Designing a minibinder for a conserved domain protein

A methionine lies on a strand of the target, a conserved domain protein, offering a flexible, nonpolar surface for a binder to cover. Around it, other strands and loops complete the site addressed by this 63-residue minibinder.

Target sequence: MSRRTEITDVIMGLLQDQIPEVHWSSLVTGASRGNKLEGTVSCDRITYVEMTKSGRKGVLTYSIYLLDTASIEGVDALADKLDALLTHYHDLGGWCIDSQVKEIVFGVAQGKADAGMALITYEVYFDC

Starting binder sequence: MSVELLIFDMEDGGYVVVVIILDEDDGVQIIAIDKAKTEEEKEEAIKKREKLKEELKEELKNQ

Modelled complex:
Amino acid sequence: MSRRTEITDVIMGLLQDQIPEVHWSSLVTGASRGNKLEGTVSCDRITYVEMTKSGRKGVLTYSIYLLDTASIEGVDALADKLDALLTHYHDLGGWCIDSQVKEIVFGVAQGKADAGMALITYEVYFDC
Amino acid sequence: MSVELLIFDMEDGGYVVVVIILDEDDGVQIIAIDKAKTEEEKEEAIKKREKLKEELKEELKNQ
Repeated sequence: MSRRTEITDVIMGLLQDQIPEVHWSSLVTGASRGNKLEGTVSCDRITYVEMTKSGRKGVLTYSIYLLDTASIEGVDALADKLDALLTHYHDLGGWCIDSQVKEIVFGVAQGKADAGMALITYEVYFDC
Repeated sequence: MSVELLIFDMEDGGYVVVVIILDEDDGVQIIAIDKAKTEEEKEEAIKKREKLKEELKEELKNQ
């Protein structure tokens, strides 16, 4: 079991448990659909920053996408909630050394007046 | 039920391209999502995801 997979599963479990009003996916098409709120978690990159004889230290870089097809304000509120949650659980219950929300970028849809998007860059620091 | 491709203009000058299934009764589901930093990346994502959208539309017609 890779450390990436374990940490991703922890993140998904935390999000599903603490923000259940959002349908969370991990870049996989789901069989079920949520309400108007969709969240997708993608682990984009592993960066190894230190090597020792006992193991490696690294950074997992996640993109978390928040979509609200009916409310730009809904995306803003959801991004704040997500930021607070991940900041509070910065070690993911002991599964990582630390984690950090690095950036939140908002966007609006071309030609669809009420749809909002947020892209959260989330870094997880780990030993393996 | 419909299949839509949405393009988001992001505050940092980048883009997000997403394909969704939208249903008034069942809500929304993200099928595919790409981020792009440049116009070239955006156009590549759009091309790829327009193809996916057409495939999904055909699949829904056969149900």

All structures here were computed, and every verdict on binding is a prediction from a modelled interface rather than a measurement.

At the start, the binder's first strand paired with the target backbone from Phe106 to Gln110, and binder Phe8, Met10 and Val16 gathered around that methionine, Met117. The third strand ran from the target loop around Asn35 across to Tyr65 and Asp44. Every substitution below was made in the binder, on the best design so far, which I call the baseline.

Changing phenylalanine 8 to methionine together with isoleucine 33 to phenylalanine was disfavored by the calculation. Phe8 had nestled among target Leu67, Val108, Ala109, Ala115, Gly116 and Met117, whereas Met8 missed Leu67 and Ala115. On the third strand, Phe33 kept target Tyr65 and added Thr40. Poorer filling at position 8 is a plausible cause, though the substitutions were not separated.

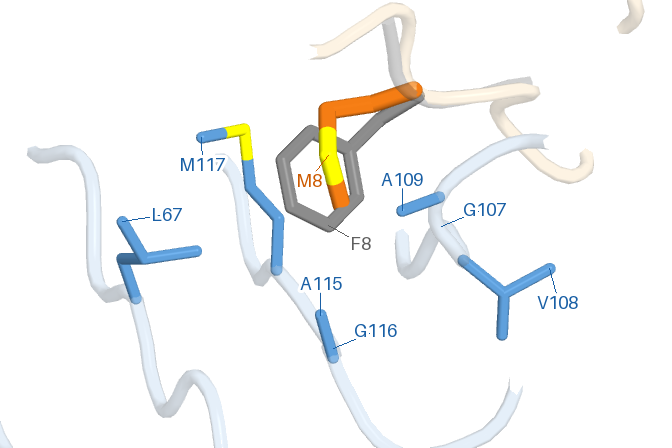
Phenylalanine 8 to methionine, with the old side chain gray, the new one orange, and target residues including Leu67, Ala115 and Met117 blue. Throughout, dashed lines are the polar contacts of just the one model drawn; a bond that most other predictions lack is treated as absent in the text.

Isoleucine 7 to leucine made no real difference to the prediction, so the baseline stayed. Either first-strand residue lay against target Gln110 and shared a backbone hydrogen bond with it.

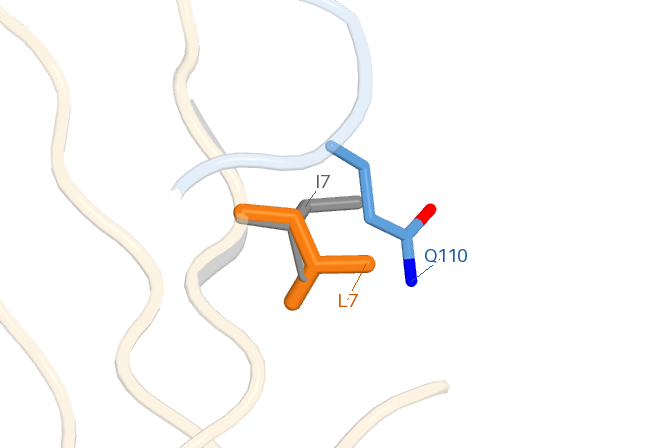
Isoleucine 7 to leucine beside target Gln110.

Valine 16 to leucine, on the second strand, was also neutral and was not kept. Leu16 still met target Tyr65 and Met117. Binder Val18 gained contact with Met117 while Met10 lost it, suggesting that the packing was merely redistributed.

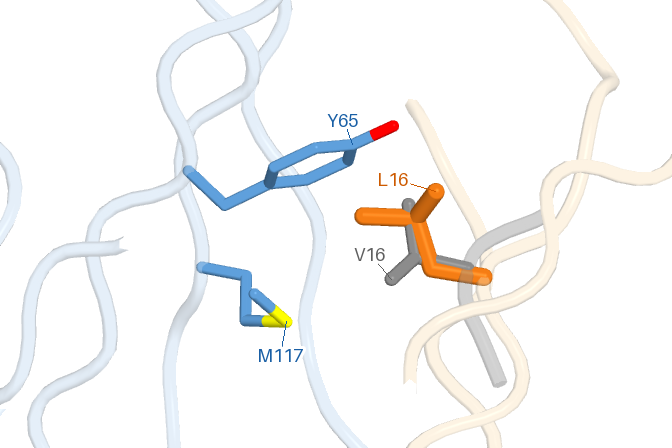
Valine 16 to leucine with target Tyr65 and Met117.

For glycine 27 to tyrosine, the predicted effect was positive, and this became the baseline. The third-strand glycine had only grazed target Gly34 and Asn35, but tyrosine lay along the loop from Arg33 to Lys36. Binder Asp23 and Asp25 also gained salt bridges to Arg33. The ring probably helped both by covering the loop and by encouraging those charge pairs.

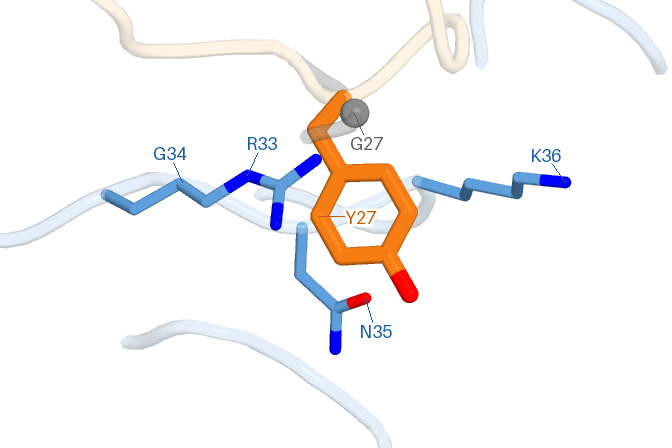
Glycine 27 to tyrosine with target Arg33, Gly34, Asn35 and Lys36.

Methionine 10 to threonine with glutamate 11 to leucine had a strongly negative predicted effect. Met10 had stretched from the first strand over target Val105, Phe106, Gly107 and Met117, while the short threonine reached only Val105. Leu11 preserved the contacts with target Phe106. Binder Val16 also lost target Tyr65, and binder Lys35 its hydrogen bond to Ser63. I suspect the loss of the long nonpolar chain, although it was not tested alone.

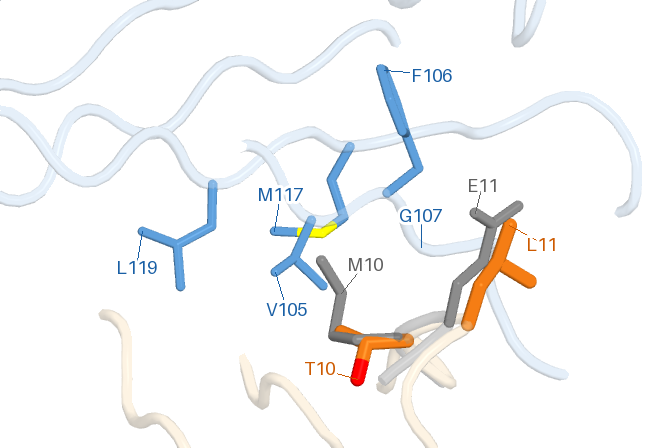
Methionine 10 to threonine and glutamate 11 to leucine near target Val105, Phe106 and Met117.

The calculation disfavored glutamine 29 to tyrosine combined with lysine 42 to histidine. On the third strand, Tyr29 leaned on target Arg33 and Gly34, a loop that glutamine had only skimmed. In the helix, His42 gave up a faint contact with target Gln110. These contacts do not readily explain the decline.

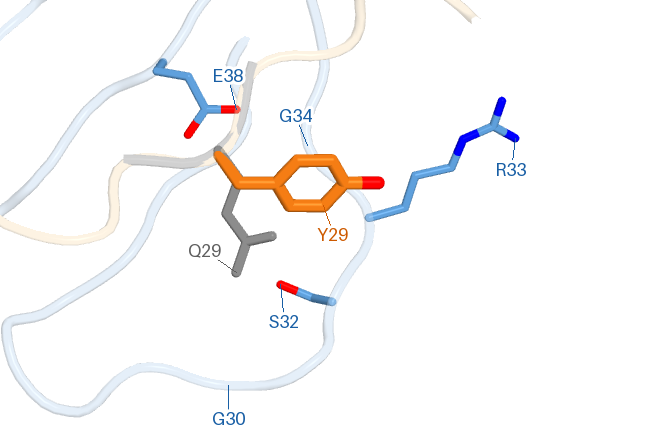
Glutamine 29 to tyrosine near target Ser32, Arg33 and Gly34.

Aspartate 25 to glutamate left the prediction level and was set aside. This loop position kept its salt bridge to target Arg33, so either length of acidic side chain apparently served.

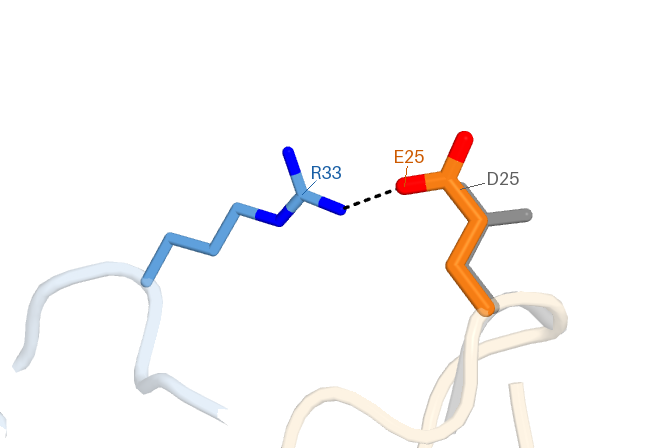
Aspartate 25 to glutamate beside target Arg33.

A variant pairing valine 28 to glutamine with glutamine 29 to asparagine had a negative predicted effect. Gln28 retained valine's contacts with target Asn35, Glu38 and Thr69 and added hydrogen bonds to Thr69 and the Lys36 backbone. Asn29 bonded to the backbone of target Ser32, but binder Tyr27 lost its packing against Lys36. Polar groups must shed water to enter an interface, and the new bonds may not have repaid that cost.

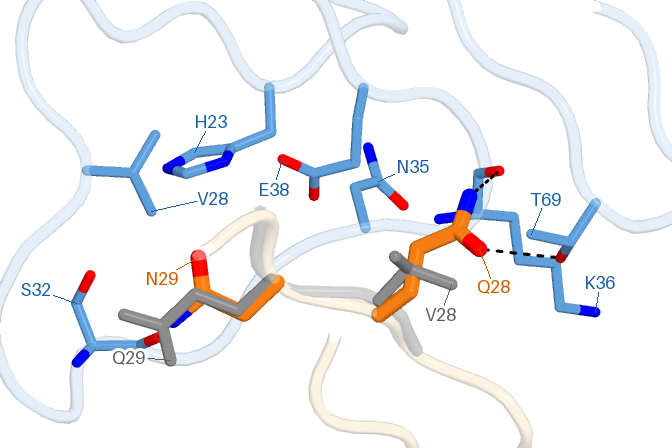
Valine 28 to glutamine and glutamine 29 to asparagine near target Ser32, Lys36, Glu38 and Thr69.

With aspartate 9 to glutamate, the predicted effect was negligible, and the baseline stood. Both first-strand residues paired with the backbone of target Val108 and both touched and hydrogen-bonded to Gln110.

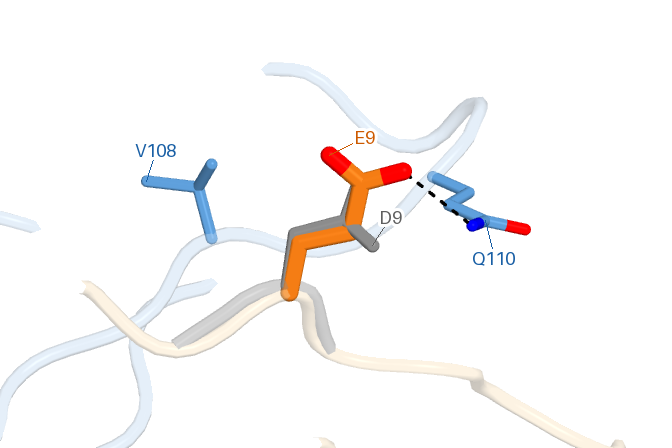
Aspartate 9 to glutamate with target Val108 and Gln110.

Aspartate 9 to threonine plus lysine 47 to glutamate likewise came out even and was not adopted. Thr9 lost packing against target Gln110 but preserved the hydrogen bonds, which may matter more here. Position 47, in the helix, made no lasting target contact with either charge.

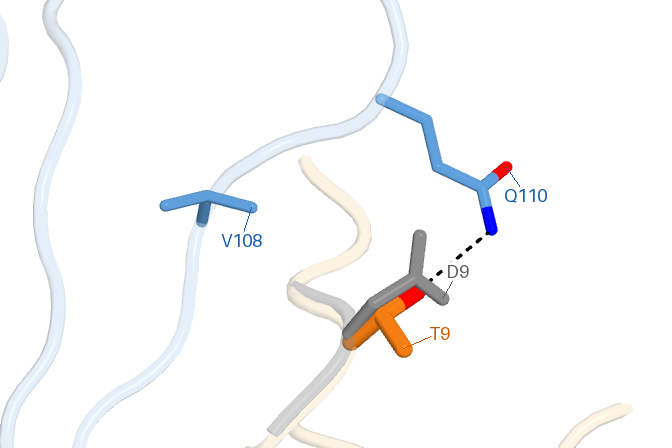
Aspartate 9 to threonine with target Val108 and Gln110.

Valine 16 to isoleucine together with tyrosine 27 to glycine was disfavored by the calculation. Ile16 added target Leu119 to its neighbors, but removing the tyrosine uncovered the target loop, and binder Asp25 lost its salt bridge to Arg33. Undoing the earlier gain was the likely cause.

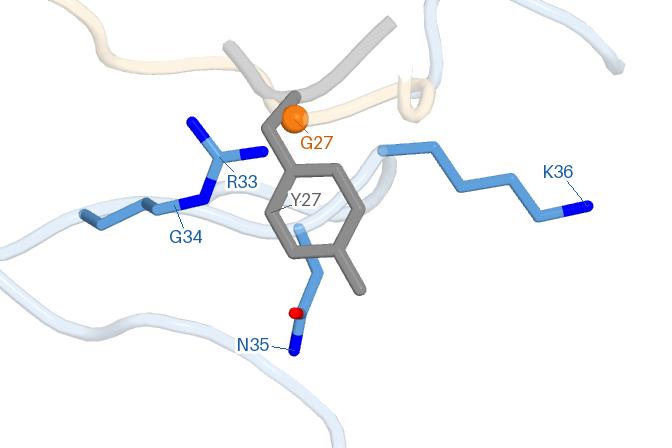
Tyrosine 27 to glycine beside target Arg33 through Lys36.

On its own, valine 16 to isoleucine was neutral in the calculation and was not retained. It again reached target Leu119 as well as Tyr65 and Met117. That points to the missing tyrosine as the previous variant's problem.

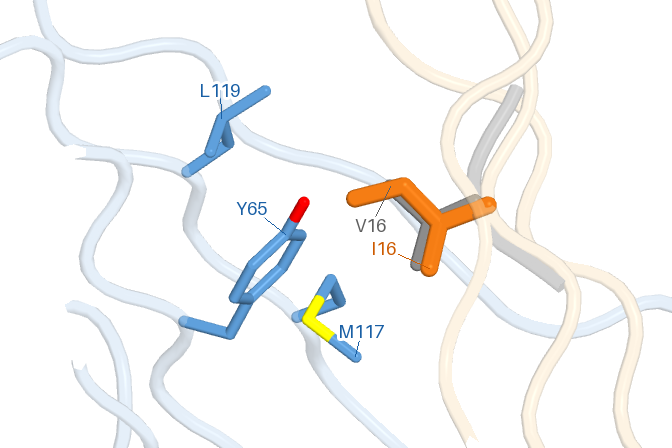
Valine 16 to isoleucine with target Tyr65, Met117 and Leu119.

The calculation strongly disfavored phenylalanine 8 to asparagine with valine 28 to serine. Asn8 hydrogen-bonded to the backbone of target Ala109 but lost Leu67, Ala115 and Gly116. Ser28 added a bond to the backbone of target Asn35 but lost Glu38 and Thr69. Both exchanged packing for hydrogen bonding, apparently a poor trade, though their separate shares are unknown.

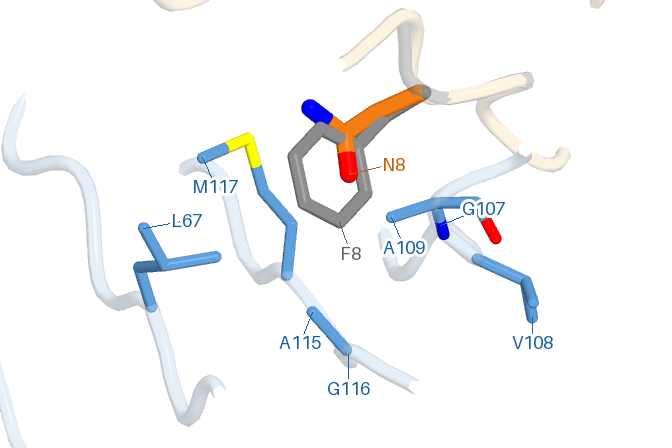
Phenylalanine 8 to asparagine near target Leu67, Ala109 and Met117.

For aspartate 25 to tryptophan with glutamine 29 to tryptophan, the predicted effect was negative. Trp29 covered target Ser32 through Gly34 and bonded to the Ser32 backbone, while Trp25 only brushed Lys36. The salt bridges from binder positions 23 and 25 to Arg33 disappeared, which may have outweighed the added coverage.

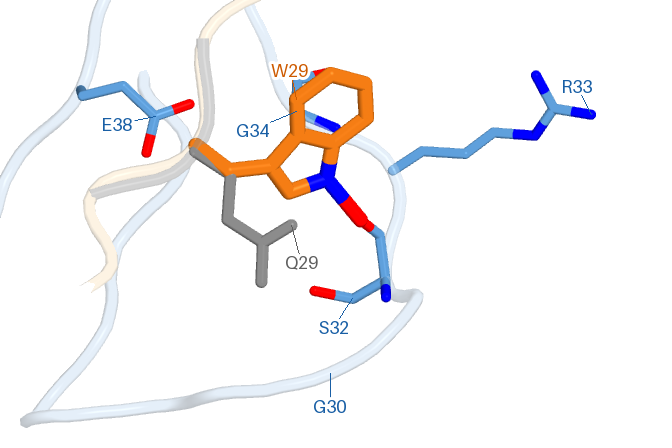
Glutamine 29 to tryptophan near target Ser32, Arg33 and Gly34.

Tyrosine 27 to glutamate alongside isoleucine 33 to valine was also disfavored. Glu27 touched target Gly34 and Asn35 but no longer Arg33 or Lys36, and binder Asp25 lost its salt bridge. Val33 kept target Tyr65 and added target Leu27. Despite the loop's positive charges, an acid seemed a poor replacement for the ring, though Val33 may have contributed.

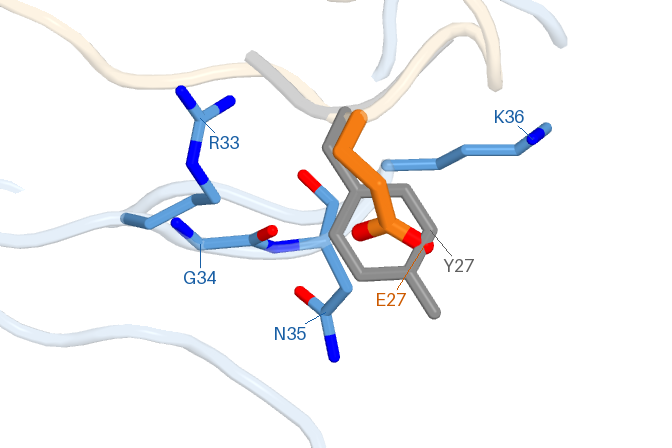
Tyrosine 27 to glutamate beside target Arg33 through Lys36.

Phenylalanine 8 to tyrosine had a negative predicted effect. The ring kept most of its neighbors but lost target Ala115. Since the residues differ only by a hydroxyl, this largely nonpolar pocket probably accommodated the extra bulk or polarity poorly.

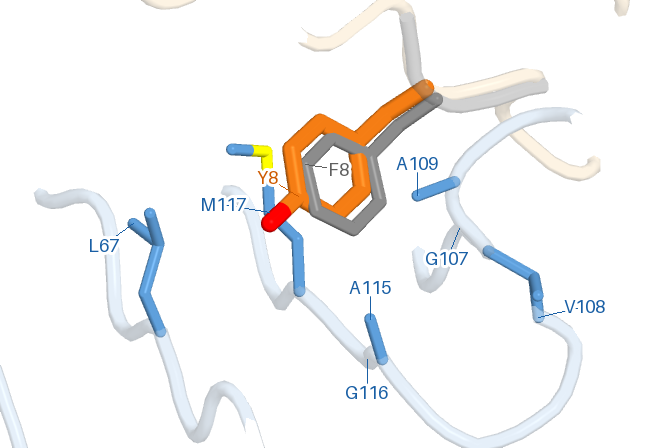
Phenylalanine 8 to tyrosine near target Leu67, Ala115 and Met117.

Changing isoleucine 20 to alanine was disfavored by the calculation. This second-strand residue had made only glancing contact with target Leu67 and Thr69, and alanine made no steady contact. So small a loss explains little, but isoleucine may have supported the binder's own sheet, since it suits strands better than alanine does.

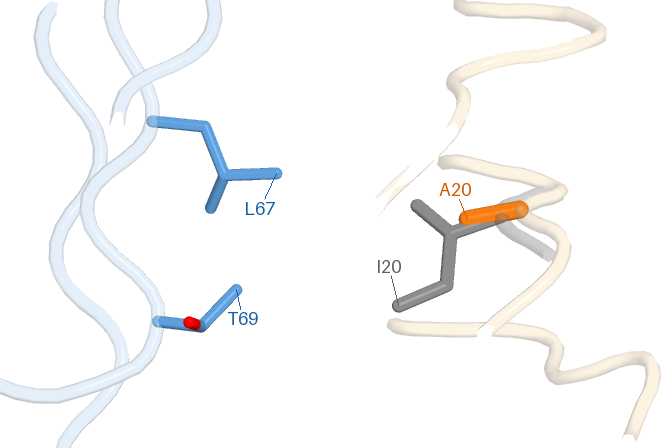
Isoleucine 20 to alanine with target Leu67 and Thr69.

Aspartate 26 to glycine with isoleucine 31 to histidine was favored by the calculation, and both third-strand substitutions entered the baseline. His31 rested against target Gly30, where isoleucine had had no steady partner, and binder Gln29 settled onto target Ser32. Position 26 stayed peripheral, grazing target Asn35 and Thr69 as well as Lys36. The new contacts, glycine's backbone freedom, or both could be responsible.

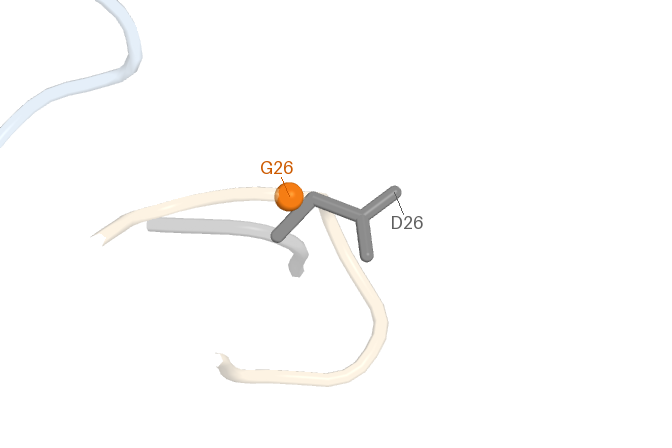
Aspartate 26 to glycine, with no target residue near enough to be shown.

Aspartate 9 to threonine with glutamate 11 to alanine left the prediction essentially unchanged and was not carried forward. Packing against target Gln110 and Phe106 fell away, as did that of binder Gln29 against Ser32. The hydrogen bonds to target Phe106, Val108 and Gln110 survived, suggesting that they were the main contribution of positions 9 and 11.

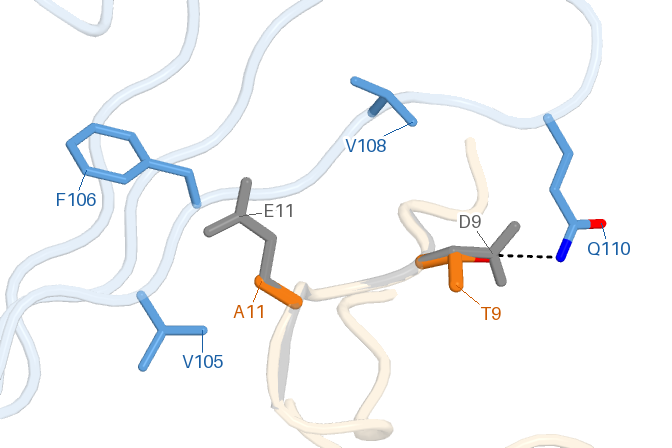
Aspartate 9 to threonine and glutamate 11 to alanine near target Phe106, Val108 and Gln110.

The best design overall therefore carried aspartate 26 to glycine, glycine 27 to tyrosine and isoleucine 31 to histidine. The calculation favored it over the start by a large margin, and its interface was modelled with confidence.

Final binder sequence: MSVELLIFDMEDGGYVVVVIILDEDGYVQIHAIDKAKTEEEKEEAIKKREKLKEELKEELKNQ

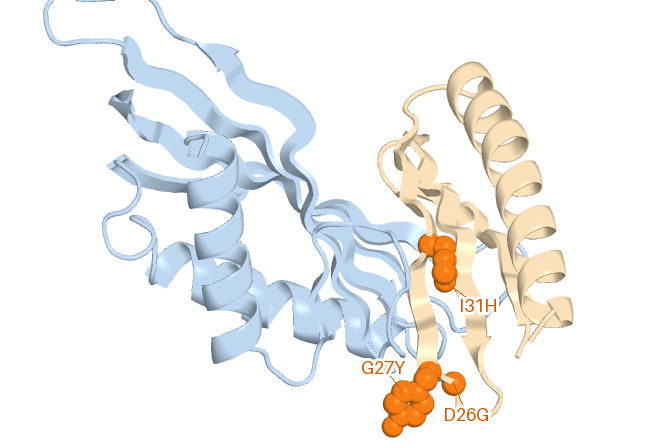
The final complex, with the target pale blue, the binder pale orange, and side chains that differ from the start as orange spheres.

For this target, the predictions favored a binder strand paired with the backbone from Phe106 to Gln110, presenting phenylalanine at position 8 and probably a long nonpolar chain at 10 toward target Met117. Binder position 16 accepted valine, leucine or isoleucine, and positions 7, 9 and 11 allowed some variation with their backbone bonds intact. Binder Ile30 against target Leu67 and binder Lys35 paired with target Asp44 were part of the interface but were never varied.

The predicted gains came along the target loop from Gly30 to Lys36. There the calculation favored a binder with tyrosine at 27, acids at 23 and 25 facing target Arg33, and Gly26 together with His31. It disfavored a hydroxyl on the ring at 8 and trimming Ile20, along with variants that included polar residues at 8, 10 or 28 or large aromatics at 29, even when new hydrogen bonds appeared.